The target is the Rieske (2Fe-2S) protein from Microvenator marinus.

Target sequence: MDVDSEHTFYKVCREEEIQENEGKLVHAGTKKLALFLVEGQYYCIQNFCPHAGGFLALGPVEGFIVRCPRHAWGFDMRSGACKTNPRYEANCYPVKTQDGEIWVGLPNSTDPL

Starting binder: GPPYDYEGNPRAFFRSIKEMYERFGRGFTLDTLRRAYRTAREEFPEFPNLSEEELREILRELQ

Folding the sequences together gives this model.
């Protein structure tokens, strides 16, 4: 793992393990996340749909929207915004690449500053 | 309840995902099925171990 002042980055997979317009369930530490590749950019959001817990990593992707496979709720992977019900959102996580590896950042511990 | 319950029926699990893909104009290919299978194996301890041949048969049955 790789740590900076705001995030701890976890290696989650290699670039060749994910295809354009598809999602992949990945693990950053103990956290389960949904990784996407769209228009040559990586996005990472929470895996579990905040509506009823469907796996966003398994949902169909159209543009930057992933649809939860349980009830078709749509989430913009760039912002986490829910297209279906604006009061909901999916948490988003920063993604970086290095040496053919994909890394996802989790916020550092909530210890006092 | 717990996120995304698996109710002991692999074919129903795959069918529900396939139907969602088709609803939004996406193909459900062998690669899509393999990804759903790998995810299910990691996340549902009772999900059966299926061979490549069994996955191909399931894909044919779902079409």
């Amino acid at each position: 793992m790789d740590v900076d002042s705001e995030h701890t980055f976890y290696k989650v997979c290699r670039e060749e393990e994910i295809q354009e317009n598809e999602g992949k369930l990945v693990h950053a530490g103990t956290k389960k996340l949904a990784l996407f590749l769209v228009e040559g950019q990586y996005y990472c959001i929470q895996n579990f749909c905040p509506h009823a817990g469907g796996f966003l990593a398994l949902g169909p992707v159209e543009g930057f929207i992933v649809r939860c496979p349980r009830h078709a709720w749509g989430f913009d992977m760039r912002s986490g915004a829910c297209k279906t019900n604006p009061r909901y959102e999916a948490n988003c996580y920063p993604v970086k690449t290095q040496d053919g590896e994909i890394w996802v950042g989790l916020p550092n511990s909530t210890d006092p500053l | 309840g717990p996120p995304y319950d698996y109710e002991g029926n692999p074919r129903a699990f795959f069918r529900s995902i396939k139907e969602m893909y088709e609803r939004f104009g996406r193909g459900f290919t062998l690669d899509t099925l393999r990804r759903a299978y790998r995810t299910a194996r990691e996340e549902f301890p009772e999900f059966p171990n299926l061979s490549e041949e069994e996955l191909r048969e399931i894909l044919r049955e779902l079409q």

Every structure here, and every gain, loss or tie, is computed rather than measured.

We begin with two binder edits, Y4H and I17V. Y4, in helix 1, rests on target F55 and R70, while I17, in helix 2, grazes target L58. The variant ranks far lower than the parent sequence, meaning our best design so far, which is replaced only when a variant ranks higher. H4 finds no steady partner, and binder Y21 and T39 lose some packing. The smaller side chains may loosen the fit, but we cannot separate their effects.

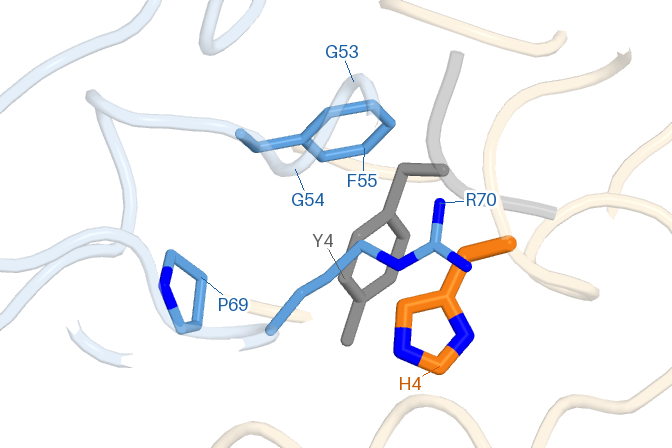
Y4H near target F55 and R70, with the old side chain gray, the new one orange and target residues blue. Here and below, any dashes link polar atoms that lie close in one sampled model; the text counts only contacts that most of the models share.

Step two pairs M20N with F44L. M20, in helix 2, lies against target P60, P69 and A72, and the loop residue F44 meets target F55. This ranks far lower. The binder cannot be placed reliably, so weakened hydrophobic packing at two sites is only a guess at the cause.

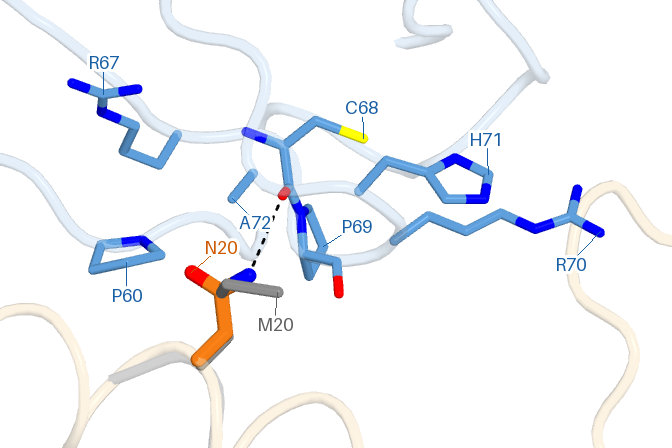
M20N beside target P60, P69 and A72.

Next come P3Y and M20E, changing a loop proline that touches target F48 and that same methionine. Again the design ranks far lower, with no dependable arrangement to inspect. Burying a carboxylate among the target's prolines could be costly, though the bulky tyrosine may also matter.

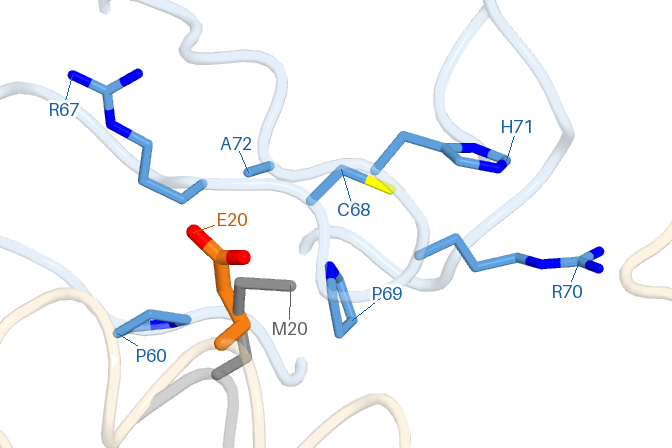
M20E with target P60, P69 and A72.

Step four makes Y4V and Y21N. Y4 covers target F55 and R70; Y21, in helix 2, lies along target L58, G59 and P60 and hydrogen-bonds to the backbone of the first two. The pair ranks far lower. V4 reaches target A52, G53 and R70, but N21 keeps only target P60. Asparagine is probably too short to reach those backbone groups, although either edit could contribute.

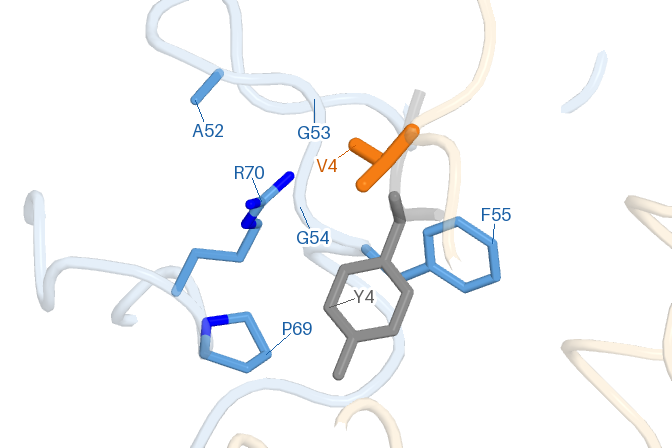
Y4V near target A52, G53 and R70.

Now take P3M, Y21Q, F24M and E42Y. P3 meets target F48, and Y21 holds the backbone we just saw. F24, in helix 2, sits against target P60, R67 and A72, while E42, in helix 3, brushes target L25 and H27. The result ranks far lower. Its placement is uncertain, but removing two neighboring rings plausibly takes away much of the fitted surface of helix 2.

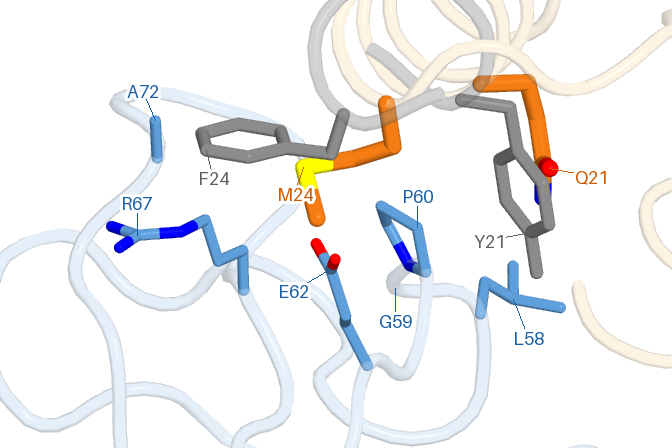
F24M and Y21Q beside target L58, P60, R67 and A72.

Step six combines Y4I, R26P, R35H and E43R. Besides Y4 on target F55 and R70, this involves the loop residue R26, hydrogen-bonded to the backbone of target V61, and two salt bridges from helix 3: R35 to target E22, and E43 to target K32. It ranks far lower, and no trustworthy complex emerges. Chemically, we would expect both bridges to suffer, and R43 might repel the target's lysine.

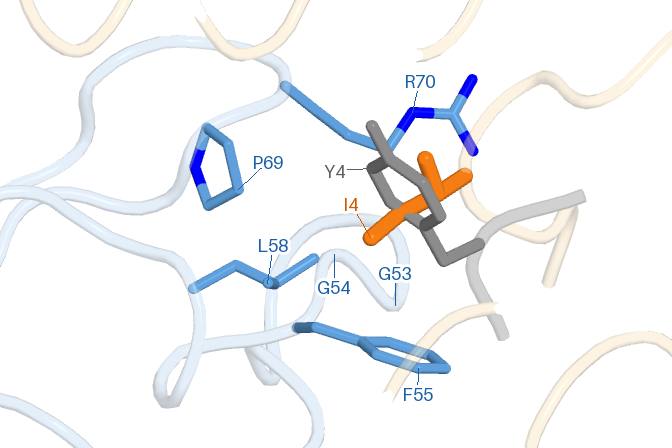
Y4I with target F55 and R70.

In step seven we have Y4M, S16G, F24Y and E43D. Y4 and F24 have the partners already described, S16 in helix 2 skims target P69, and E43 lies across target L25 and F55 as well as pairing with target K32. The design ranks lower. D43 keeps the salt bridge but loses both hydrophobic neighbors, M4 also leaves target F55, and Y24 preserves the ring's contacts. Thinner coverage of that hydrophobic patch may be responsible, and glycine could also weaken the helix.

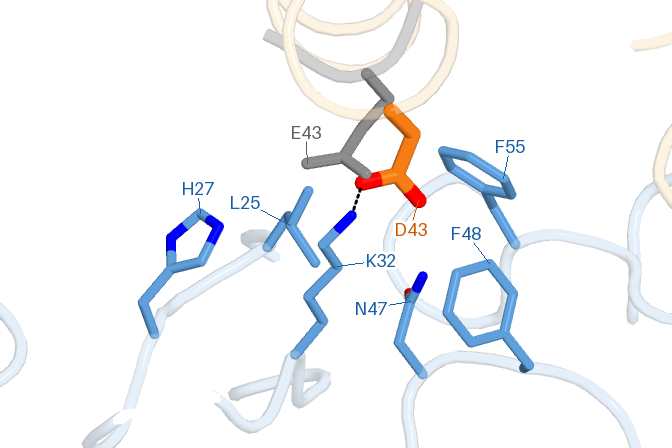
E43D among target L25, K32 and F55.

Step eight brings M20N, F24Y, E42Q and E43A. The first two positions share target P60 and A72; E42 grazes target H27, and E43 bridges to target K32. This one ranks level with the parent sequence, so it is not carried forward. N20 hydrogen-bonds to the backbone of target R67 and C68, while the backbones of Q42 and A43 bond to target H27 and K32, respectively. These gains may offset the lost bridge. Asparagine at position 20 is thus tolerated in some company, so step two cannot be blamed on it alone.

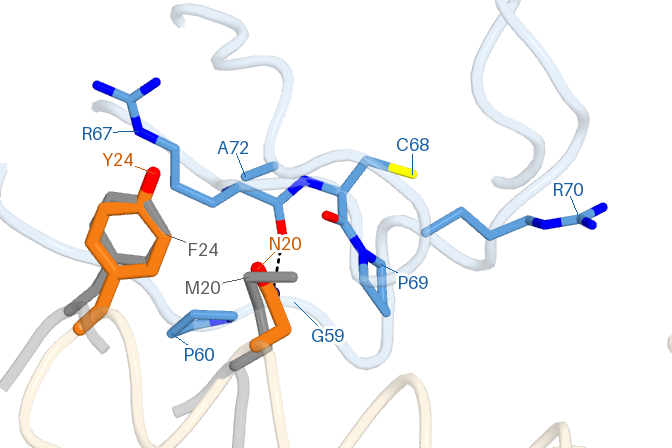
M20N and F24Y near target P60, R67, C68 and P69.

Then come Y21F and F24L, at the two rings that share target P60. The variant ranks far lower. There is no reliable structure to explain why, but phenylalanine lacks the hydroxyl available for bonding to the target backbone, and leucine offers less flat surface.

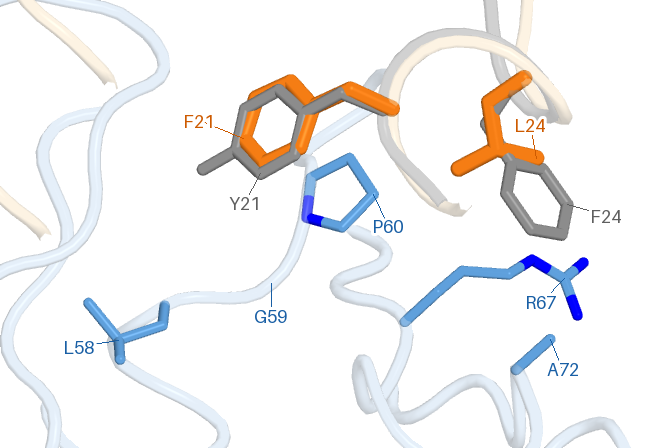
Y21F and F24L with target L58, G59, P60 and R67.

Step ten introduces Y4E, M20T, Y21W and T39V. Y4 touches target F55 and R70, M20 and Y21 both meet target P60, and T39, in helix 3, sits on target L25, F55 and L58. The ranking is essentially unchanged, and the parent sequence stays. T20 adds a hydrogen bond to the backbone of target P69, W21 keeps one to target L58, and V39 retains the threonine's neighbors. E4 has no steady contact, but binder P2 and P3 take over the tyrosine's partners, perhaps compensating.

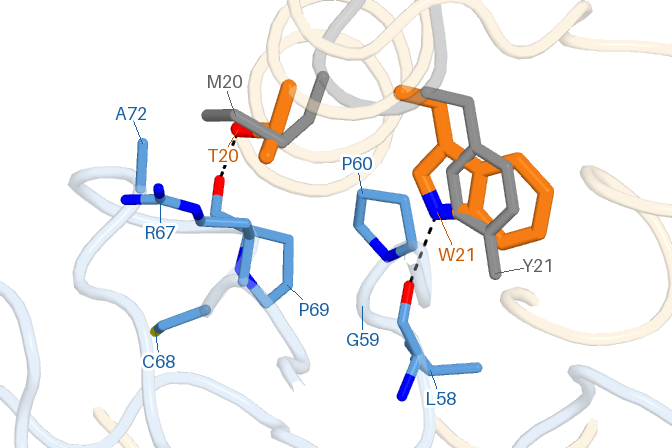
M20T and Y21W beside target L58, P60 and P69.

Step eleven is a single edit, K18R, at a helix 2 position with no lasting target contact. It ranks about the same and is set aside. Arginine finds no partner either, as we might expect for a conservative swap away from the interface.

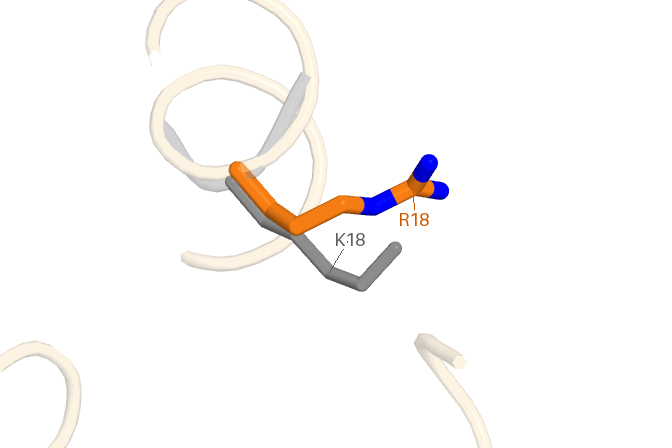
K18R, with no target residue near enough to draw.

For step twelve, the edits are S16I, F24W, R26S and R35N. S16 skims target P69, F24 leans on target R67, R26 runs along target P60, V61 and E62, and R35 pairs with target E22. Together they rank far lower. I16 and W24 keep the old contacts, but S26 disengages, and N35 trades the salt bridge for a hydrogen bond to the backbone of target G23. Losing the arginines seems the likeliest cost.

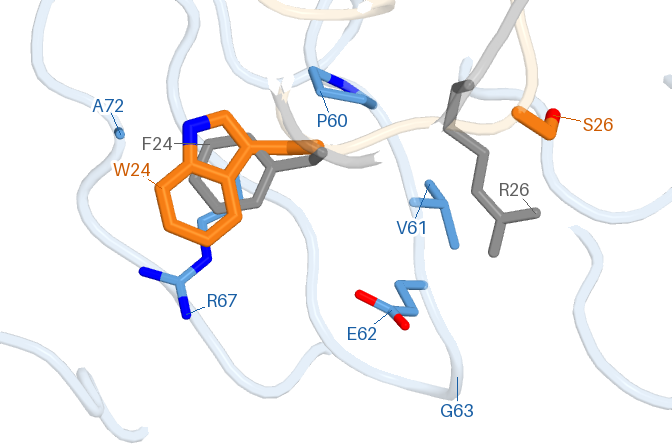
F24W and R26S near target P60, V61, E62 and R67.

Step thirteen makes E43M alone, replacing the glutamate that bridges to target K32 and touches target L25 and F55. It ranks higher and becomes the parent sequence. Methionine gives up the bridge, still contacts all three residues, and adds target F48. Binder F13 and A36 also settle against target L58. This site apparently values a long nonpolar side chain above the charge pair, which fits the shorter aspartate keeping its bridge in a lower-ranked design.

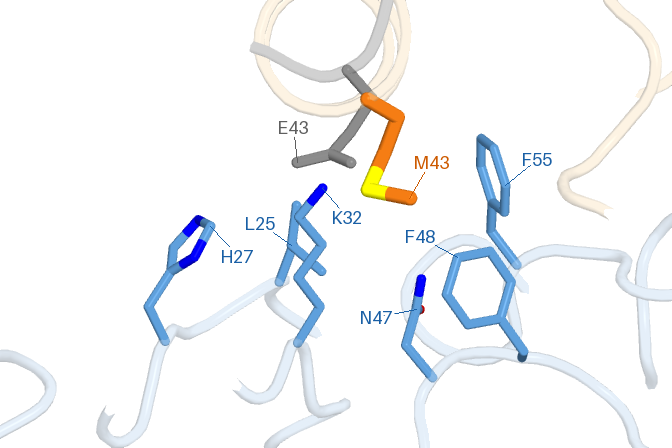
E43M among target L25, K32, F48 and F55.

On that background we try Y4R and F24R. Y4 now lies along target G53, G54, F55 and R70, with a backbone hydrogen bond to the first, and F24 covers target P60, R67 and A72. The two designs rank about equally, so neither edit is kept. R4 only grazes target R70. R24 forms a salt bridge with target E62 but also sits near target R67, so attraction and repulsion may cancel. The tyrosine at position 4 again looks replaceable, which leaves step one only partly explained.

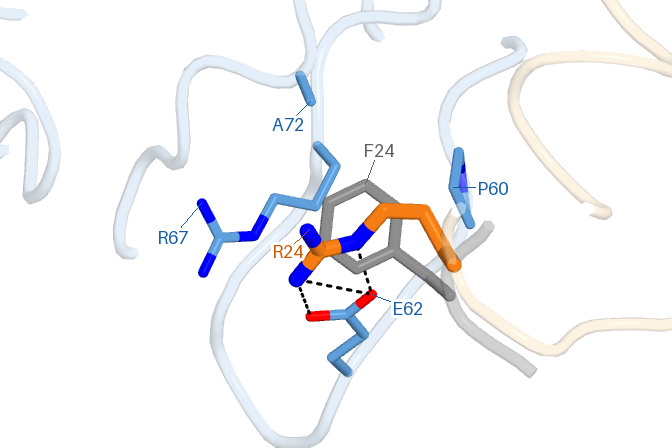
F24R with target P60, E62 and R67.

Step fifteen edits helix 3 with D31R and T39V. D31 sits near the similarly charged target E22, and T39 now touches target L25 and L58. The design ranks higher, and both edits carry forward. R31 forms a salt bridge with target E22 and a hydrogen bond to target Q19, while V39 adds target F55. Binder R35 also gains bonds to the backbone of target G23 and A57. Turning repulsion into attraction probably helps, as may replacing a hydroxyl with a methyl on a hydrophobic patch, but neither edit is tested alone.

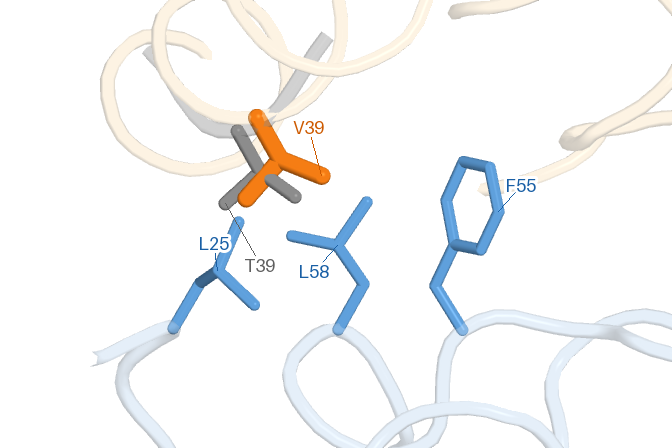
T39V against target L25, F55 and L58.

Step sixteen combines D5E, S16D, M20T and F44M. D5, in helix 1, and S16 have no steady partners here; M20 meets target P60, P69 and A72, and F44 meets target F55. This ranks higher, and all four edits are kept. The longer E5 forms a salt bridge with target R70, to which binder Y6 now hydrogen-bonds. T20 retains its packing and again bonds to the backbone of target P69, which D16 merely brushes. M44 stays on target F55. The added polar contacts may outweigh some losses at binder Y4, Y21 and F24, though the credit belongs to the group.

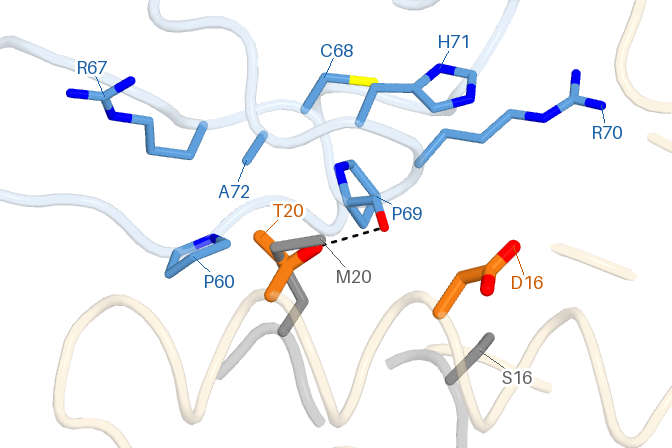
M20T and S16D near target P60, P69, R70 and A72.

That design is the best overall. It carries D5E, S16D, M20T, D31R, T39V, E43M and F44M, ranks far higher than the start, and has a confidently predicted interface.

Final binder: GPPYEYEGNPRAFFRDIKETYERFGRGFTLRTLRRAYRVAREMMPEFPNLSEEELREILRELQ

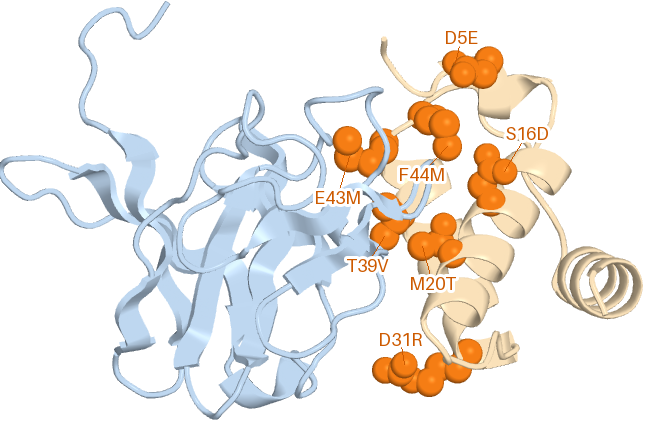
The whole final complex, with the target pale blue, the binder pale orange and side chains that differ from the start as orange spheres.

So what does this target want? The predictions favor nonpolar cover for target L25, F48, F55 and L58, supplied by binder P3, F13, V39, M43 and M44. Methionine at 43 is the one gain traced to a single edit. Around target P60 and P69, they favor an aromatic hydrogen-bond donor at binder position 21, a residue such as threonine that both packs and bonds at 20, and a ring or long arginine at 24. They also favor complementary charges: binder arginines at 31 and 35 for target E22, and glutamate at 5 for target R70.

The cautions all come from combined edits. For better predicted binding, avoid stripping binder position 21 of its ring or its donor, removing binder R26 and R35 together, or putting a negative charge at position 20 or next to target E22.